Scientist: The target is a bacterial phosphopantetheine attachment site: MRGSKPLADAERTQTEAAITALVSRALGDPQQPKPQPHDEFRALGLDSQSLVALIATVERQFGIQFGLDTPPEAFASIAQLTDEVRRLSSAQIAN

The starting nanobody, numbered sequentially rather than by an antibody scheme, is: QVQLQESGGGLVQAGGSLRLSCAASGRTDSLYKIGWFRQAPGKEREFVTAIGSSGGSTNYADSVKGRFTISRDNAKNTAYLQMNSLKPEDTAVYYCAGLVLLLSGPSGAAVYWGQGTQVTVSS

Co-folded model of the target and the binder:
Amino acid sequence: MRGSKPLADAERTQTEAAITALVSRALGDPQQPKPQPHDEFRALGLDSQSLVALIATVERQFGIQFGLDTPPEAFASIAQLTDEVRRLSSAQIAN
Amino acid sequence: QVQLQESGGGLVQAGGSLRLSCAASGRTDSLYKIGWFRQAPGKEREFVTAIGSSGGSTNYADSVKGRFTISRDNAKNTAYLQMNSLKPEDTAVYYCAGLVLLLSGPSGAAVYWGQGTQVTVSS
Repeated sequence: MRGSKPLADAERTQTEAAITALVSRALGDPQQPKPQPHDEFRALGLDSQSLVALIATVERQFGIQFGLDTPPEAFASIAQLTDEVRRLSSAQIAN
Repeated sequence: QVQLQESGGGLVQAGGSLRLSCAASGRTDSLYKIGWFRQAPGKEREFVTAIGSSGGSTNYADSVKGRFTISRDNAKNTAYLQMNSLKPEDTAVYYCAGLVLLLSGPSGAAVYWGQGTQVTVSS
């Protein structure tokens, strides 16, 4: 029996966890607390080159491409990035 | 701040070719994507193509696939649009756009636009 809302929540949680891990690697400081979904990237201490590399890795890992029309807020936090990744993945661009 | 300057527009006969350039200047170190939009008279601005920072991540509107090619020279901070097999329906003002990832504003990114260059394809 294919679930609807509980399965979608699990998929979101999996996507969010994957992005959180990528952000943690980009931060590179094992002493820093685990980033939370709503922490803004600017407050976490990412620099511009690290953010560019992170976004490129997200595109590759999820098989998506962020367009020039992507809402700018999508790049502000783990939660916002997760929402946009899921939106693009559900459009089946990776197929 | 990033500034974008288009060049290479003009008048060309159907079936012909043009090459557009978009030179980026300013703080270009976080210029993640650069691309082209176009706007024909009486129509909304539409996406044409974009290229990512690595140069291998390209995307094309269906209407231009196989005819247009985007490329990027990171040493010159310039993107190029090679337009082949031009049709009258390609007539538009072509705008360069750049997606810059930002860590200093309320949003994580901003899009910068050039002034546009006219491409006119006569039949």

How does it sit?

Colleague: Every structure and binding effect here is computed, not measured. The binder's CDR3 lays L99, L101, L103 and A109 across a largely hydrophobic target surface that includes F41, L51, V52, I55, P72 and F75. CDR1 reaches the target's E59, CDR2 meets Q65, and the binder's framework F37 rests against target L68.

Scientist: What does Y32I+K33R do in CDR1?

Colleague: Y32 touches target V52 and I55 and hydrogen-bonds to A56 and E59, while K33 salt-bridges E59 and bonds to F66's backbone. Computed binding goes up, making this mutant the incumbent, the design that further mutations build on. I32 meets target V52 and F75; R33 keeps the F66 bond, adds one to Q65 and lies along G67 and L68. Together these apparently outweigh the lost E59 interactions.

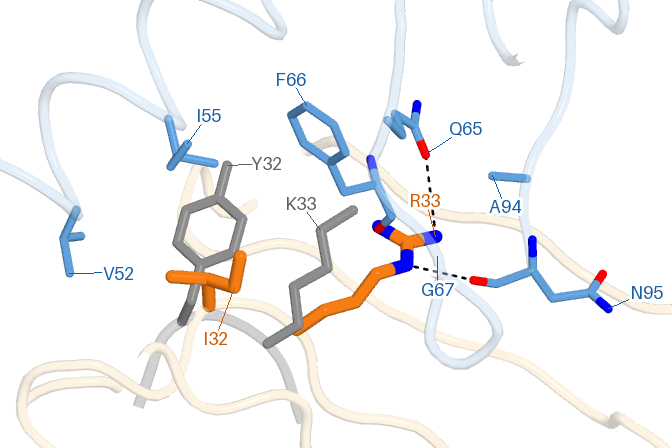
Y32I+K33R near target V52, I55, Q65 and F66, with old side chains gray, new ones orange and target residues blue. Each close-up shows one of several predicted models, with close polar atoms joined by dashes; the text goes by what most predictions agree on, which may be fewer bonds.

Scientist: And G105D in CDR3?

Colleague: G105 grazes target R42. The predicted loss is large. Aspartate forms no salt bridge with that arginine and stays marginal, so the contacts don't explain it; perhaps the loop needs glycine's backbone freedom.

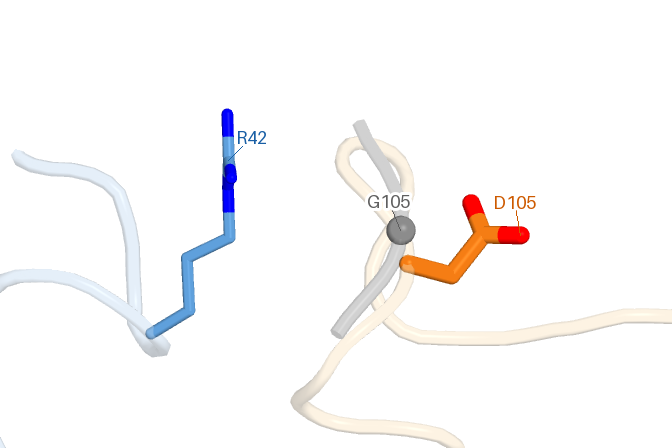
G105D beside target R42.

Scientist: What about S57R in CDR2?

Colleague: S57 rests against target Q65. The mutation is expected to help and joins the incumbent. Arginine touches the same residue, leaving the reason unclear, though its longer reach may suit this polar loop.

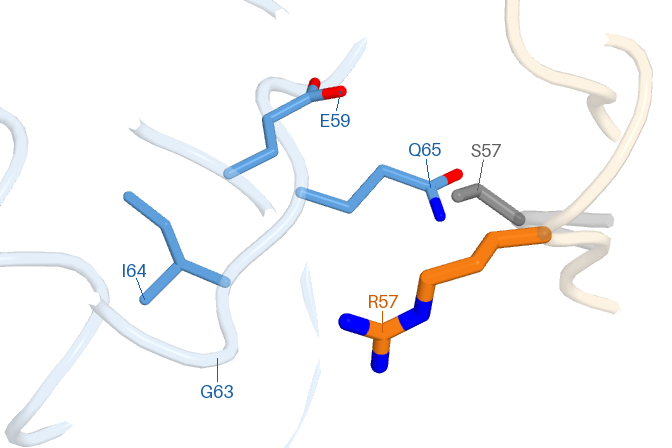
S57R with target E59, G63, I64 and Q65.

Scientist: How does S107G+A109S fare?

Colleague: In CDR3, S107 touches target P72 and E73, bonding backbone to backbone with E73, and A109 sits against P72 and F75. Computed binding goes down. G107 retains only glancing contact, although binder S109 and G108 now hydrogen-bond to P72. Losing the E73 attachment may loosen the loop.

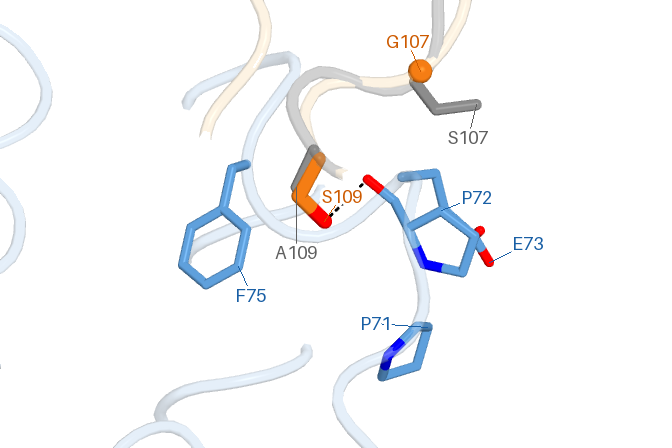
S107G+A109S near target P71, P72, E73 and F75.

Scientist: And A109S alone?

Colleague: Starting again from alanine against target P72 and F75, predicted binding is essentially unchanged, so the incumbent stays. The same P72 hydrogen bonds appear, perhaps only repaying the cost of taking a hydroxyl out of water. That points to S107G as the liability in the pair.

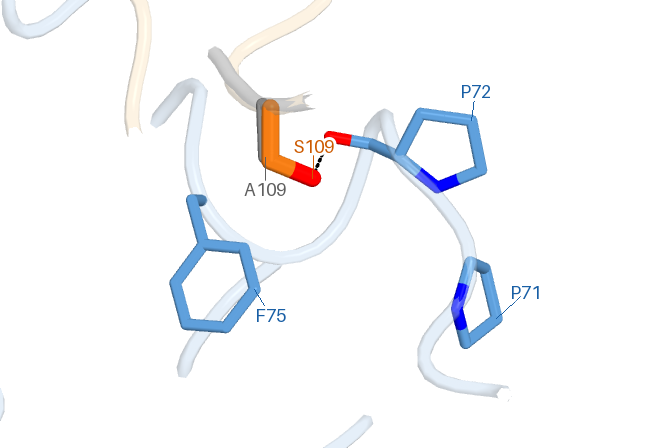
A109S with target P71, P72 and F75.

Scientist: What happens with L99W+L103Y?

Colleague: Both are in CDR3: L99 touches target F75, and L103 nestles among F41, R42, D47, S48 and L51. The pair is predicted to weaken binding sharply. Neither new side chain can be placed reliably, so crowding by the larger rings is only a guess.

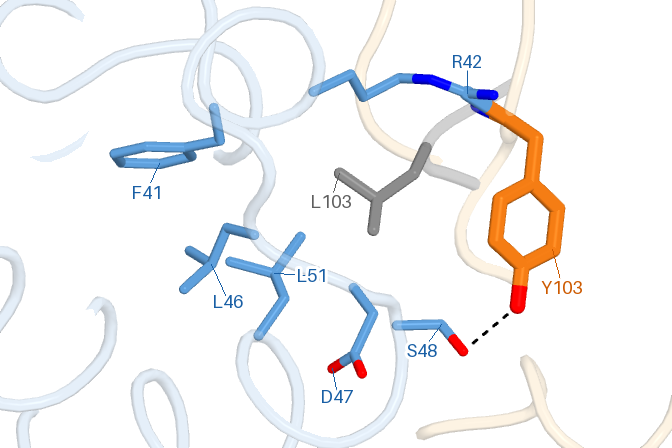
L103Y amid target F41, R42, L46, D47, S48 and L51.

Scientist: And L102D+G108P, in the same loop?

Colleague: L102 has no consistent partner, and G108 only skims target P72, F75 and A76. This is a predicted gain, and both mutations enter the incumbent. P108 settles against those same residues, while D102 brushes S48. Binder D29 now reaches Q49, and L103 adds contact with L46 and a backbone bond to S48, though S107 eases off P72. Proline may add nonpolar surface and stiffen the loop, while aspartate may suit an exposed position; their contributions aren't separable.

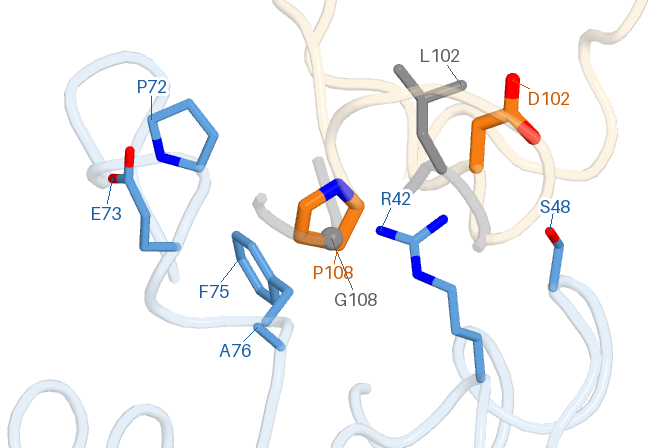
L102D+G108P near target S48, P72, F75 and A76.

Scientist: What about L99M+A109V?

Colleague: L99 and A109 both lean on target F75, with A109 also against P72. Computed binding goes down steeply. Those contacts persist, M99 adds target L68, and binder R33 gains a salt bridge to E59. The contacts don't account for the loss, though branched valine might fit poorly.

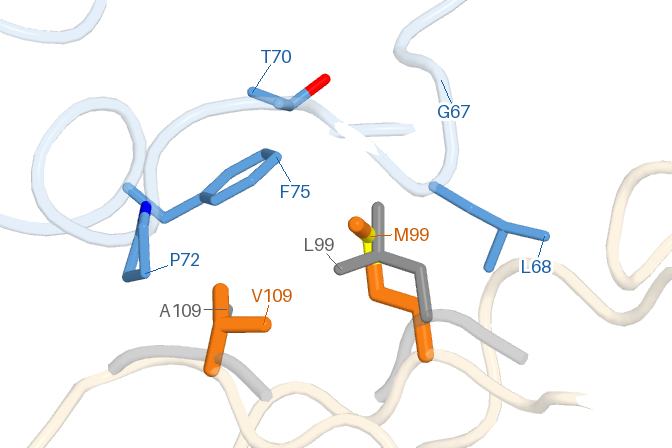
L99M+A109V with target L68, P72 and F75.

Scientist: How about I32L+G52T?

Colleague: I32 touches target V52 and F75, while the binder's G52, in CDR2, hardly reaches Q65. This mutant is expected to hurt. L32 trades target V52 for I55, and T52 rests on Q65. Leucine is similarly hydrophobic, so shape may matter, or threonine may crowd CDR2.

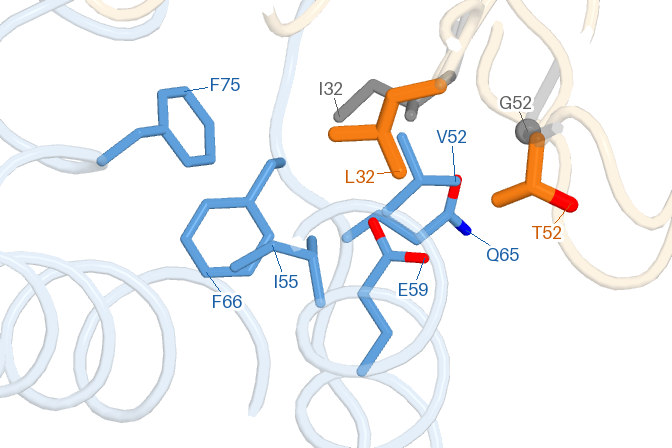
I32L+G52T near target V52, I55, Q65 and F75.

Scientist: And S30N+A109S?

Colleague: S30, in CDR1, hydrogen-bonds to target Q49, and A109 meets P72 and F75. Computed binding holds about level, and the incumbent stands. N30 preserves the Q49 bond and S109 still touches F75, suggesting that both are adequate substitutes.

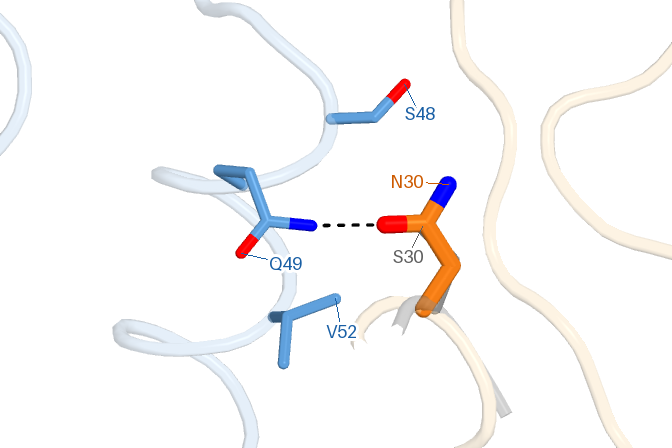
S30N beside target S48, Q49 and V52.

Scientist: What does S107G+A109I do?

Colleague: S107 now only brushes target R42 and P72, while A109 sits against P72 and F75. The result is a large predicted loss. I109 keeps its partners, but binder D29, L99 and L103 lose target Q49, F75 and F41, respectively. Extra bulk may lever the binder away, although S107G is already suspect.

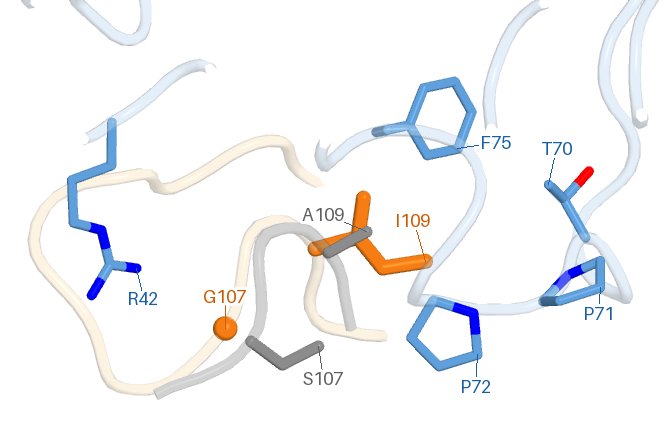
S107G+A109I with target R42, P72 and F75.

Scientist: And I32M+P106L?

Colleague: I32 spans target V52 and F75; P106, in CDR3, grazes R42. The pair is expected to hurt badly. M32 touches I55 instead, and L106 remains peripheral. Either the changed fit in CDR1 or the loss of proline's rigidity could be responsible.

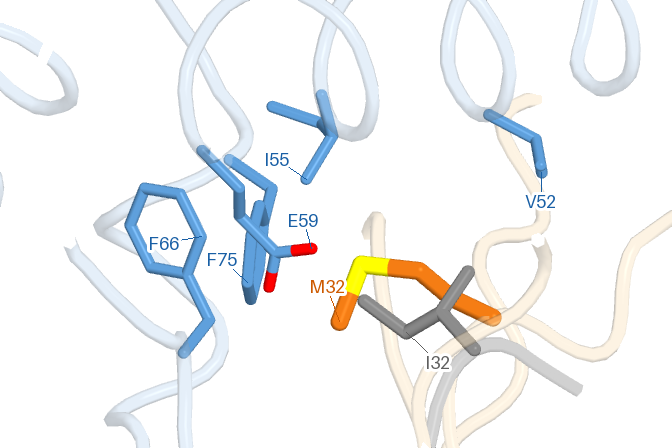
I32M near target V52, I55 and F75.

Scientist: What about R27K+I32T in CDR1?

Colleague: R27 lightly touches target S48, and I32 again starts against V52 and F75. Computed binding goes far down. K27 has no stable partner, and T32 keeps V52 but loses F75. Threonine branches like isoleucine but may be too short and polar here. A new backbone bond from binder T58 to Q65 apparently can't compensate.

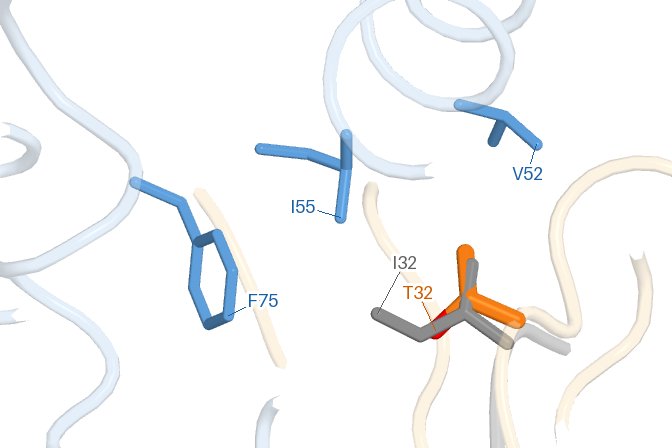
I32T with target V52, I55 and F75.

Scientist: How does A97I+P106Y fare?

Colleague: These CDR3 residues only skim the target, A97 at L68 and P106 at R42. Binding is predicted to weaken greatly. I97 now presses on L68 while binder R33 loses it, and Y106 gains nothing. Isoleucine may displace a useful contact, or the loop may again miss its proline.

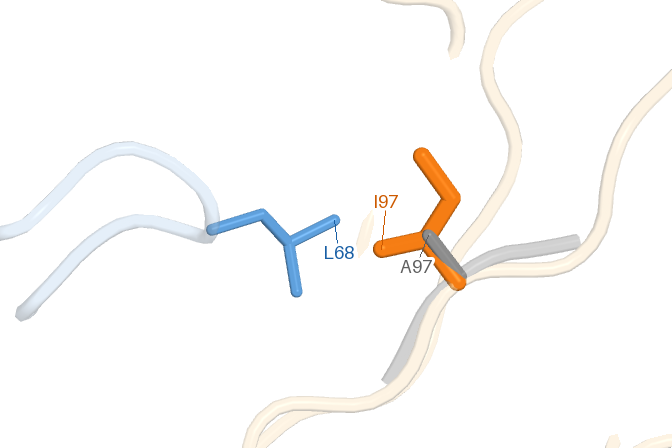
A97I beside target L68.

Scientist: And L103Q by itself?

Colleague: L103 lies among target F41, L46, D47 and L51, with its backbone bonded to R42 and S48. It's a predicted loss. Glutamine hydrogen-bonds to L46's backbone but gives up F41 and the R42 bond, and binder R33 loses G67. The pocket seems to value nonpolar contact over an added polar bond.

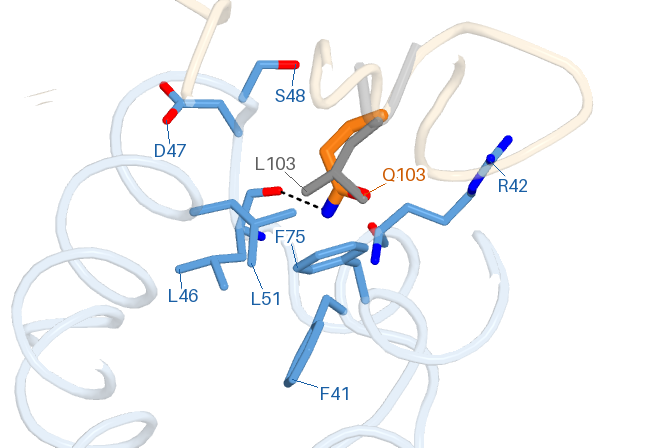
L103Q amid target F41, R42, L46 and L51.

Scientist: What happens with I32N+T58S?

Colleague: I32 contacts target V52 and F75, and T58, in CDR2, just reaches Q65. Computed binding drops a long way. N32 merely brushes I55 and E59, S58 stays marginal, and binder R33 slips off G67 and L68, although D102 gains a bond to S48. Asparagine probably suits the hydrophobic patch poorly and unsettles its neighbor.

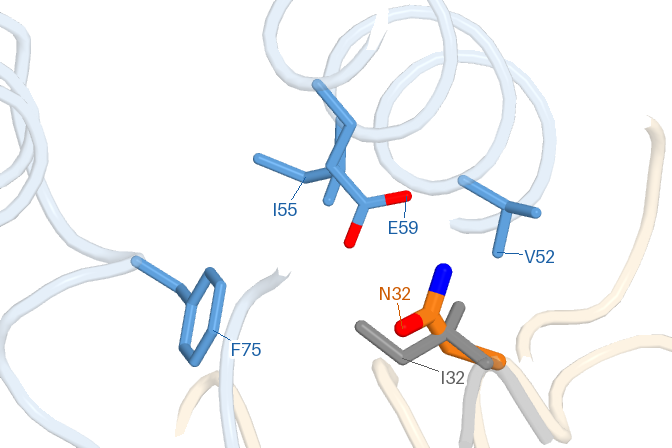
I32N near target V52, I55, E59 and F75.

Scientist: And I34W+G52Y?

Colleague: Binder I34, in CDR1, and G52 make faint contact with target L68 and Q65, respectively. This is expected to hurt severely. W34 finds no lasting partner, while Y52 lies against Q65. Binder R33 loses its Q65 bond and G67 contact, pairing with E59 instead, and I32 loses F75. The bulky rings may push CDR1 out of position.

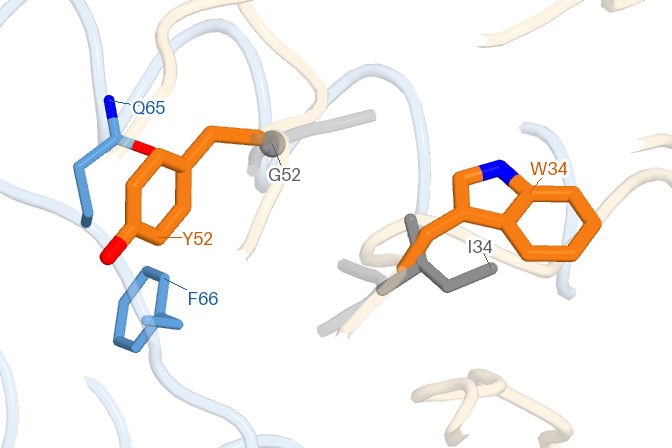
I34W+G52Y with target Q65 and F66.

Scientist: What about I32M+L103W?

Colleague: I32 meets target V52 and F75, and L103 occupies the pocket by F41 and L51. The predicted loss is large. M32 again shifts to I55, W103 keeps F41 and L51 and bonds to L46's backbone, and binder R33 loses L68. The backbone bonds to R42 and S48 disappear, so both sites may fit less well.

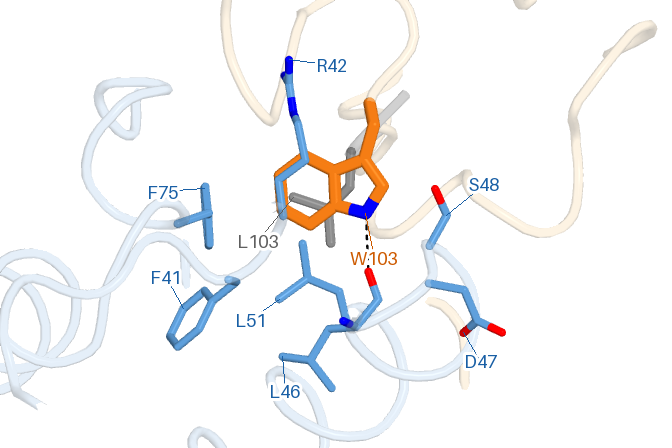
L103W amid target F41, R42, L46, S48 and L51.

Scientist: Which design comes out best overall?

Colleague: The incumbent carrying Y32I+K33R+S57R+L102D+G108P: QVQLQESGGGLVQAGGSLRLSCAASGRTDSLIRIGWFRQAPGKEREFVTAIGSSGGRTNYADSVKGRFTISRDNAKNTAYLQMNSLKPEDTAVYYCAGLVLDLSGPSPAAVYWGQGTQVTVSS

Its computed binding is far above the starting design's, and its interface is confidently predicted. In this complex, binder R57 also hydrogen-bonds to the backbone of target G63 and I64, which may explain its benefit.

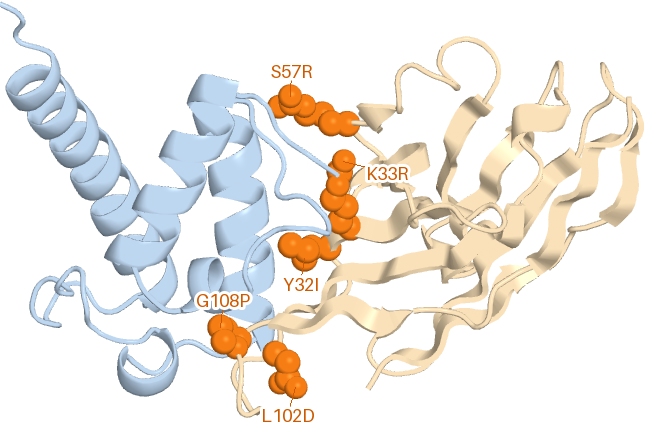
The whole final complex, with the target pale blue, the binder pale orange and side chains that differ from the start as orange spheres.

Scientist: So what does this target want from a binder?

Colleague: The predictions favor medium-sized aliphatic side chains over the target's F41, L51, V52, I55 and F75, supplied by binder I32, L99, L101 and L103. Beside target P72 and F75, they favor proline at binder position 108 and a small alanine or serine at 109. Along the target's G63 to L68 loop, binder R33 and R57 provide reach and backbone hydrogen bonds, with F37 against L68. Serine or asparagine at binder position 30 serves target Q49.

They argue against glutamine at binder position 103, aspartate at 105 and probably glycine at 107. With less certainty, because those mutations come in pairs, they also disfavor replacing I32 or P106, enlarging G52, branched residues at 109, and aromatics at 99 or 103. Throughout, they favor preserving the hydrophobic fit and loop shape over adding a hydrogen bond or salt bridge at their expense.